# Side-chain swaps in a minibinder against phosphoglycerate mutase

The target is 2,3-bisphosphoglycerate-dependent phosphoglycerate mutase from Paenibacillus.

Target sequence: MRTKLIFVRHAESTGPFVPELDRTRGLSERGQASLIRMGEMMGEVQIDHVVSSPYQRAMLTVQGLADARGLPVVCYDALRERQLHGSEYPLAGEEFHGAIQQSFEDKHFALPGGESFEEAQQRALPVIKQLLREHQGQTVVIGTHGNIMVMLLNAFDERYDYTFWRSTTMPDLYEAEFEGEQLMEVRRLWS

Starting binder sequence: MTAYEKLRAEVGKDYSEYFDYIDGLIAEMGPEQAAEFEEALVRAIRKYGGDDPRDALASQEFQYDLVHAAKIYAAESEEERRRQ

Computed backbone of the complex, before any changes:
Amino acid sequence: MRTKLIFVRHAESTGPFVPELDRTRGLSERGQASLIRMGEMMGEVQIDHVVSSPYQRAMLTVQGLADARGLPVVCYDALRERQLHGSEYPLAGEEFHGAIQQSFEDKHFALPGGESFEEAQQRALPVIKQLLREHQGQTVVIGTHGNIMVMLLNAFDERYDYTFWRSTTMPDLYEAEFEGEQLMEVRRLWS
Amino acid sequence: MTAYEKLRAEVGKDYSEYFDYIDGLIAEMGPEQAAEFEEALVRAIRKYGGDDPRDALASQEFQYDLVHAAKIYAAESEEERRRQ
């Protein structure tokens, strides 16, 4: 009996991209418009549960899917984005992709005030395992973020790496099928 | 309208919080440096975004560069004022 986890990377958000304002950043007008297409594309897909990061951009991205099915959005703080750096570390834009790449190459790497790959994966993975245990044979939508999504998939299959992260868009949807905790297949639903 | 004001109007209210944050940094600059930075900012956004400046503003990497540049301009402007 297969469990389906649909990982949803939030739609295009606004700035500013600073740690102290990150929790409340919303969606851009283009991000909001893309949710119409997401709803149409997902129209008849069976969804039994909707969970999300509590960060506003993630909740906003999946809220329409939940509303259309009369489901609540249940938040898990552990599904929040990987924190790349702290508010006192002035990240330059040219460091952005390099820091993410280094995180996938050295899972202990962390910028000051940030999380390593290992730390972010370890805090979030228990929620994924709980969902698989509690919702066997069902379909769960998971509103989340780019880095943490790939780090979670990486726990089950190392092919989900930096190159994969670079290929994702905002929004994006990946349906992962599991037997127990065994990842069997991942397919991209967004196009 | 200035080029900066035209750009803000063009991209719309969704980016108001971003530009309000940038304005806070500009306020820390001297007037000459502020004018120079605003012109450079508009040029950078239009160059990076091409036909749509929102493509620049949606880029986290690009936004980090602009915030970083604004902080440098503010710091250099303060240093010049103290020397005079």

Nothing here rests on binding measurements: every structure and every outcome is a prediction.

1. The first mutant is Y18E/E61V. In the starting design, our initial reference, binder Y18 rests on target G15 and P16, while binder E61 touches target G93, F96 and H97 and hydrogen-bonds to H97. Predicted binding goes down, so the reference stays. The mutant cannot be placed reliably on the target. Losing either the ring or the hydrogen bond could be responsible.

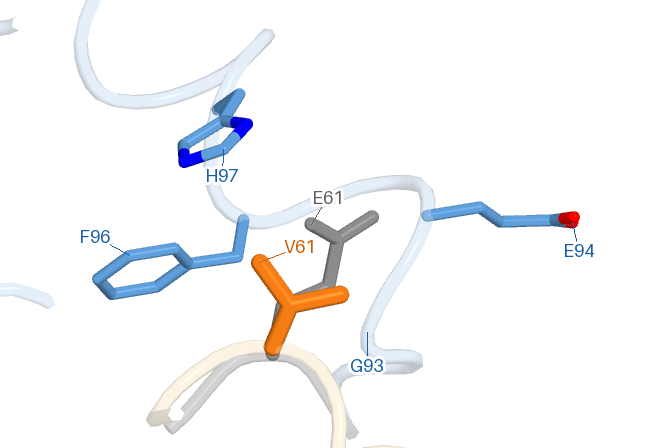
Binder swap E61V near target G93, F96 and H97, with the old side chain gray, the new one orange and target residues blue. Each close-up shows one of several predicted models, with close polar atoms joined by dashes; a bond that most other predictions lack is treated as absent in the text.

2. Y18F/Q63H removes the hydroxyl from binder Y18, beside target G15 and P16, and replaces binder Q63, which touches target F17. The binder is predicted to be tighter and becomes the reference. F18 only grazes its neighbors, but H63 lies against target P16 and F17 and hydrogen-bonds to the F17 backbone. A ring that is also polar may suit this loop, though neither swap is tested alone.

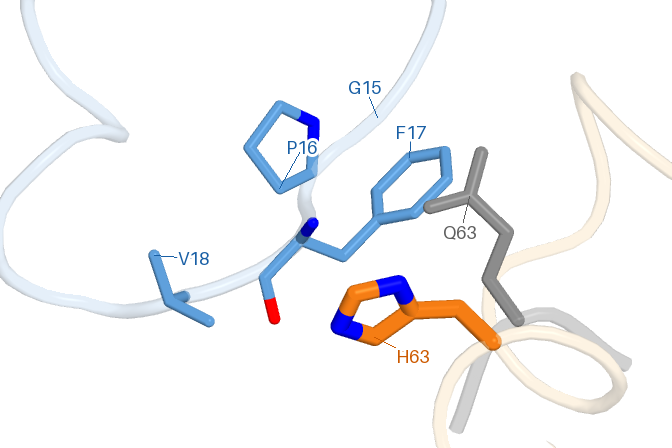
Binder swap Q63H beside target G15, P16, F17 and V18.

3. S59I changes a binder loop serine that just brushes target F17. The modelled interface is far less stable, and the swap is dropped. No dependable pose emerges, and the serine's faint contact does not explain the loss. Perhaps a branched, nonpolar side chain disturbs the turn between helices 4 and 5.

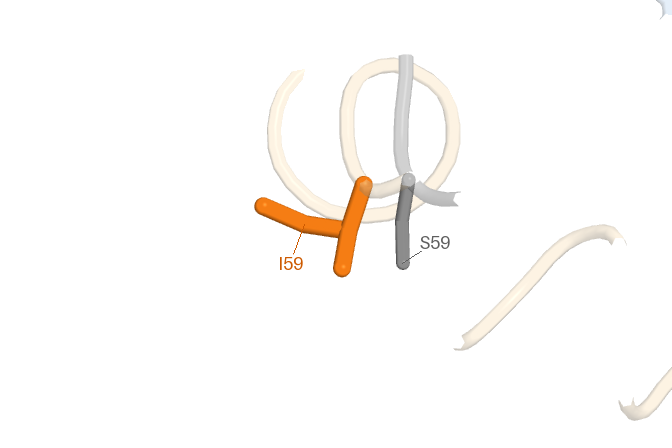
Binder swap S59I, with no target residue near enough to be drawn.

4. D52W replaces a binder loop aspartate that forms a salt bridge with target R30. In silico this looks like a large downgrade, so D52 stays. The binding geometry becomes uncertain. Tryptophan offers the arginine no negative charge, and its bulk may also fit poorly.

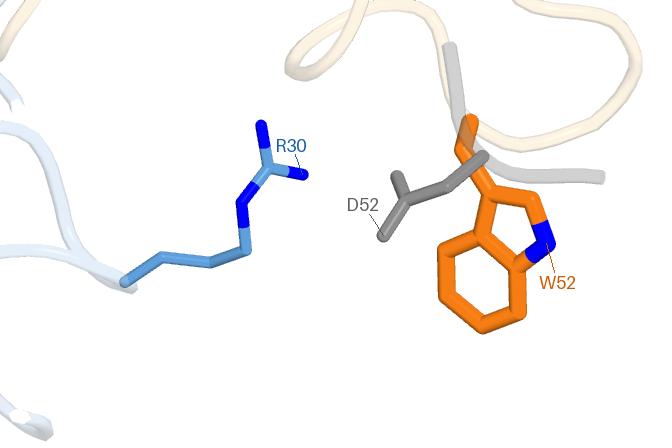
Binder swap D52W beside target R30.

5. H63A trims away the binder ring that touches target P16 and F17 and bonds to the F17 backbone. The computed verdict is strongly unfavorable, and H63 is retained. No convincing complex forms in the model. This single swap shows that the histidine matters, probably because a methyl group can supply neither its reach nor its hydrogen bond.

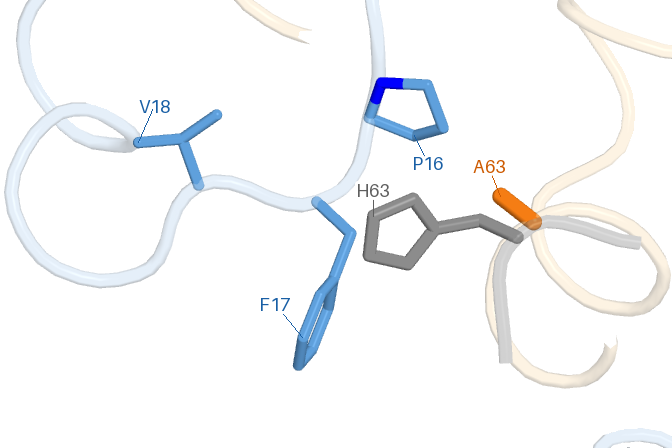
Binder swap H63A near target P16, F17 and V18.

6. Y15W/H63T enlarges binder Y15, which rests on target T14, and shortens binder H63, next to target P16 and F17. The pair is predicted to reduce affinity and is set aside. Its pose is too uncertain to read. Threonine may be too short to stand in for histidine, but this mutant alone cannot separate the swaps.

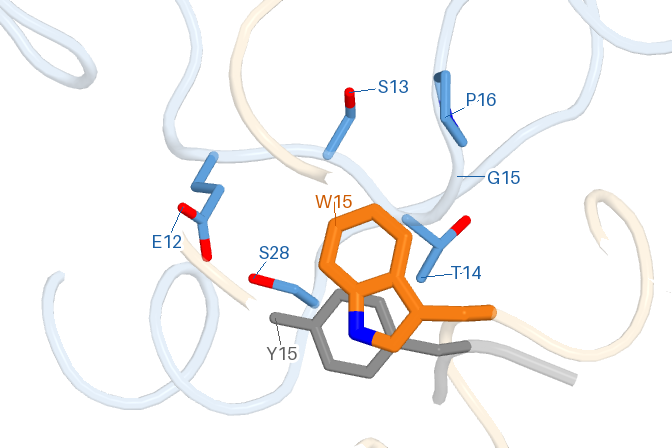
The Y15W swap of binder mutant Y15W/H63T, near target T14, G15, P16 and S28.

7. Y15W now comes alone, replacing the binder tyrosine against target T14. Predicted binding goes up, and this becomes the reference. W15 still touches T14, perhaps covering it more fully, and binder D55 no longer sits near the like-charged target E12. The result points to H63T as the problem in the previous mutant: a useful swap can hide behind a harmful partner.

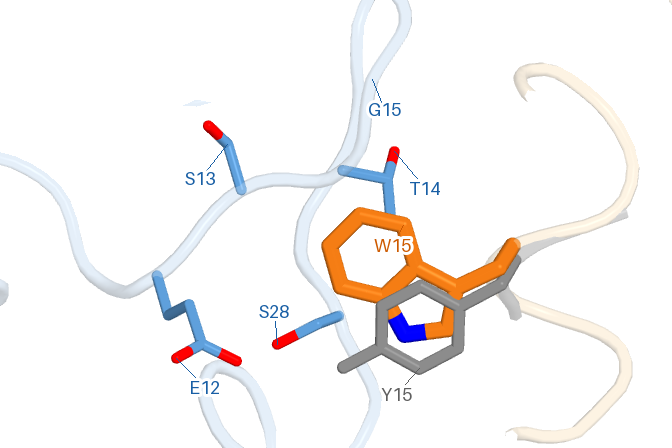
Binder swap Y15W near target E12, S13, T14, G15 and S28.

8. R54S removes a binder arginine lying against target R30, another positive residue. The binder is expected to be tighter, and the swap is carried forward. S54 makes little contact with R30, so relief of repulsion is the likely reason. Elsewhere, binder W15, Y64 and H68 gain contact with target G15, F17 and L91 respectively, while Y64 loses its hydrogen bond to target H85.

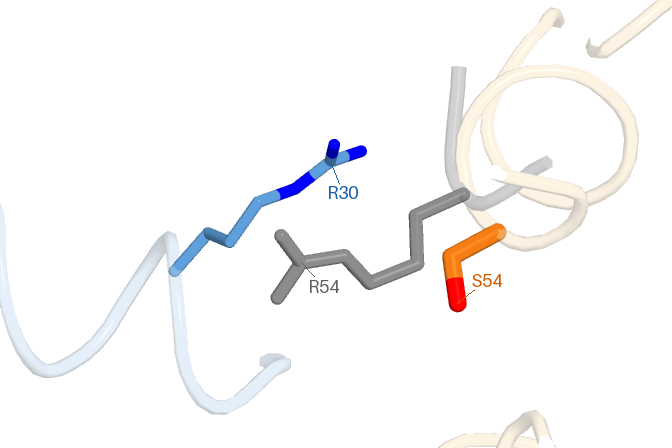
Binder swap R54S beside target R30.

9. A58V/H63S alters binder A58, against target E12, and binder H63, against target P16 and F17. The predicted interface is much less stable, leaving the reference unchanged. V58 still meets E12, while S63 touches F17 but loses P16 and the backbone hydrogen bond. Binder D14 also loses its packing against target S28 and E29. Earlier mutants cast suspicion on the short serine, although valine may contribute.

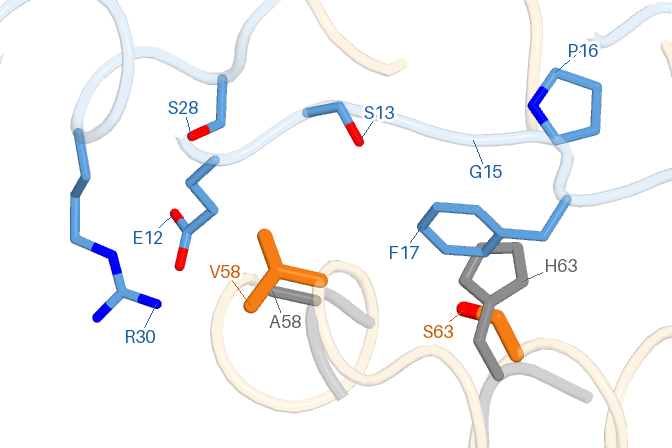
Binder swaps A58V/H63S with nearby target residues including E12, P16, F17 and R30.

10. S16A/H68Y/Y73L changes binder H68, which touches target P90, L91 and A92, and two binder residues with no lasting target contact. Computationally it looks like an upgrade, and all three swaps enter the reference. Y68 touches only P90. The backbone of binder D14 gains a hydrogen bond to target T14, and binder Y64 regains its bond to target H85. Meanwhile, binder W15 leaves target T14 and G15, and binder Y21 loses a bond to target E20. Alanine and leucine may steady their helices, and tyrosine may stack well on proline, but no single swap can take the credit.

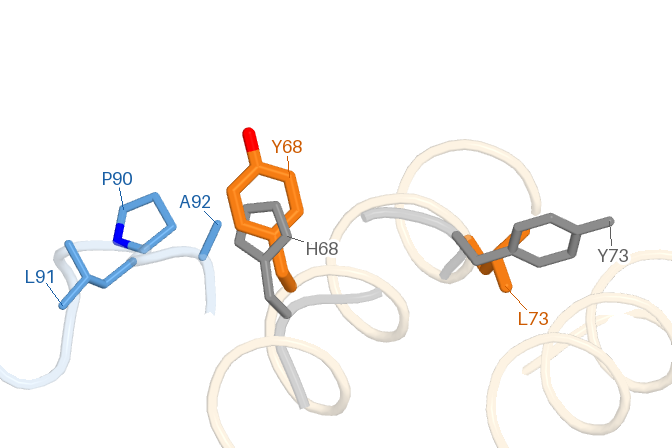
Binder swaps H68Y/Y73L, shown with target P90, L91 and A92.

11. E17Q neutralizes a binder glutamate at the fringe of target G15 and P16. The predicted verdict is neutral, so the reference keeps E17. Q17 settles against P16 without evident benefit, suggesting that neither this contact nor the charge matters much.

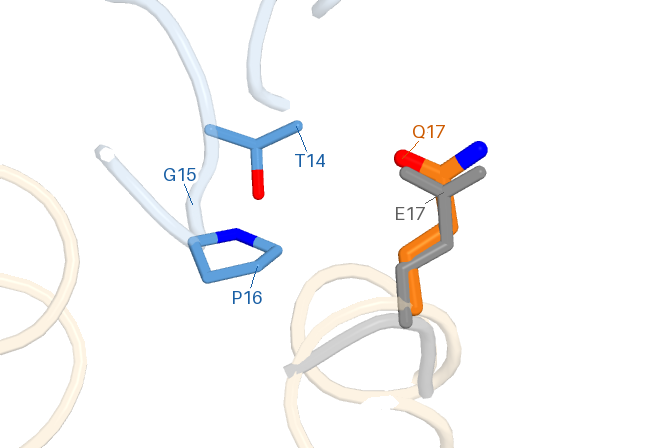
Binder swap E17Q near target T14, G15 and P16.

12. F18W enlarges the binder ring resting on target P16. Modelled affinity falls sharply, and F18 stays. W18 reaches both G15 and P16, but the backbone of binder D14 loses its hydrogen bond to target T14. The larger ring may nudge helix 2 out of position, so added contact need not mean a better fit.

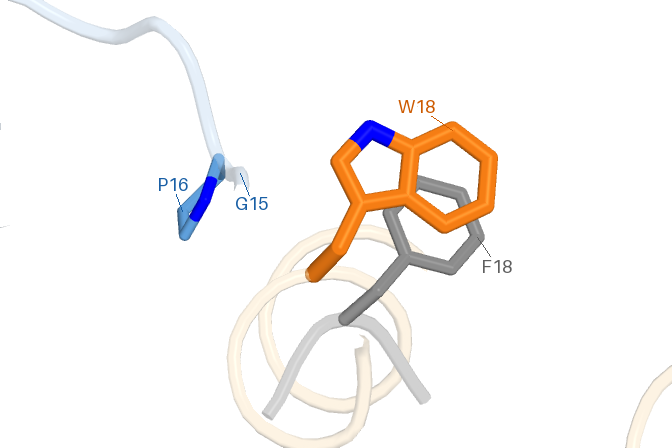
Binder swap F18W beside target G15 and P16.

13. E17P/Y68H replaces binder E17, which skims target G15 and P16, and returns binder Y68, on target P90, to histidine. Predicted binding drops steeply, and neither swap is kept. H68 recovers target L91 and A92 and bonds to the P90 backbone, while binder P17 remains peripheral and the D14 bond to target T14 disappears. Proline lacks the backbone NH that a helix needs, making it the likelier cause, though it is not tested alone.

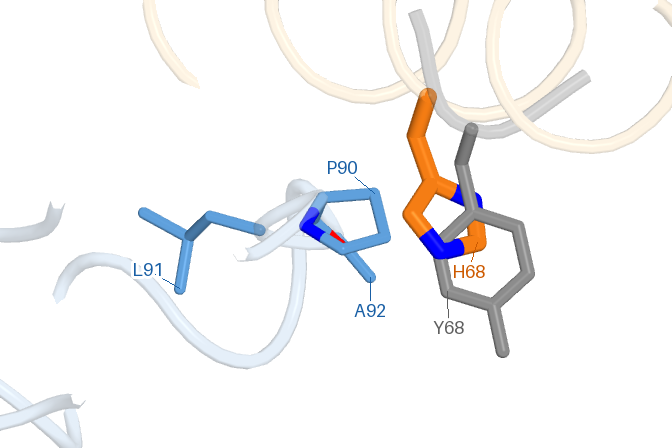
Binder swap Y68H near target P90, L91 and A92.

14. E61A/Y64V shortens two residues on binder helix 5. E61 touches target G93 and F96 and hydrogen-bonds to H97, while Y64 nestles among target H85, L91, A92 and F96 and hydrogen-bonds to H85. The interface is expected to be far less stable, and the reference stands. No trustworthy pose remains. Small nonpolar side chains probably forfeit both packing and hydrogen bonds, but each swap's share is unknown.

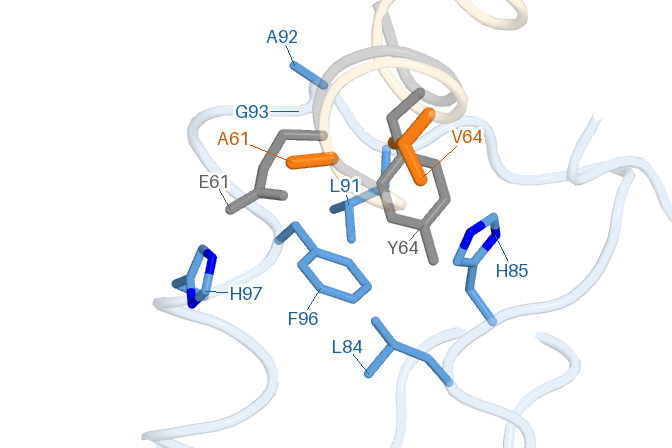
Binder swaps E61A/Y64V with nearby target residues including H85, L91, F96 and H97.

15. D55T replaces a binder aspartate on helix 4 that forms a salt bridge with target R30. The calculation indicates a large downgrade, so D55 stays. T55 holds no consistent contact, and binder D14 loses its bond to target T14. Binder W15 regains target T14 and G15, and binder Y21 bonds to target E20, but these gains apparently cannot replace the charge pair.

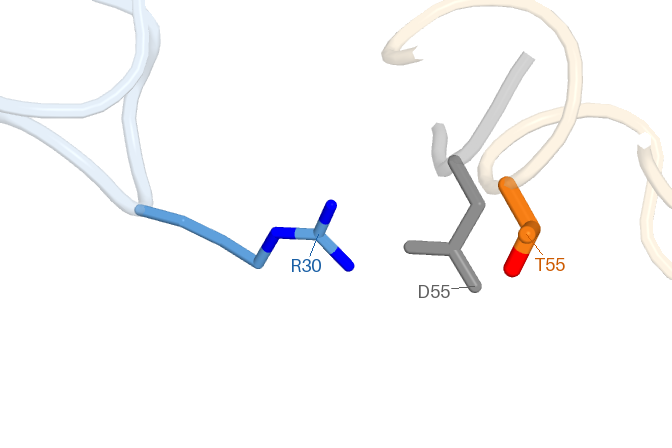
Binder swap D55T beside target R30.

The best design overall is mutant 10, which carries Y15W/S16A/Y18F/R54S/Q63H/H68Y/Y73L. It is predicted to bind far better than the start, with a confidently modelled interface.

Final binder sequence: MTAYEKLRAEVGKDWAEFFDYIDGLIAEMGPEQAAEFEEALVRAIRKYGGDDPSDALASQEFHYDLVYAAKILAAESEEERRRQ

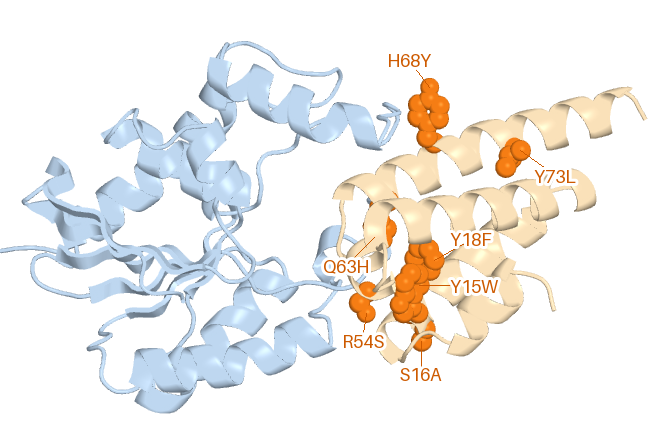
The whole final complex, with the target pale blue, the binder pale orange and side chains that differ from the start as orange spheres.

The predictions favor a binder that engages three parts of this target. At target R30, they favor aspartates at binder positions 52 and 55 and a small, uncharged residue at 54. Along the target loop from T14 to F17, they favor histidine at binder 63 and tryptophan at 15, with phenylalanine preferred to tryptophan at 18. Across target H85 to H97, they favor keeping binder E61 and Y64, which combine packing with hydrogen bonds, and they accommodate tyrosine at 68, although the evidence for all three comes from combined swaps.

They argue against a positive charge facing target R30, short side chains at binder 63, isoleucine in the turn at 59 and, less certainly, proline at 17 in helix 2.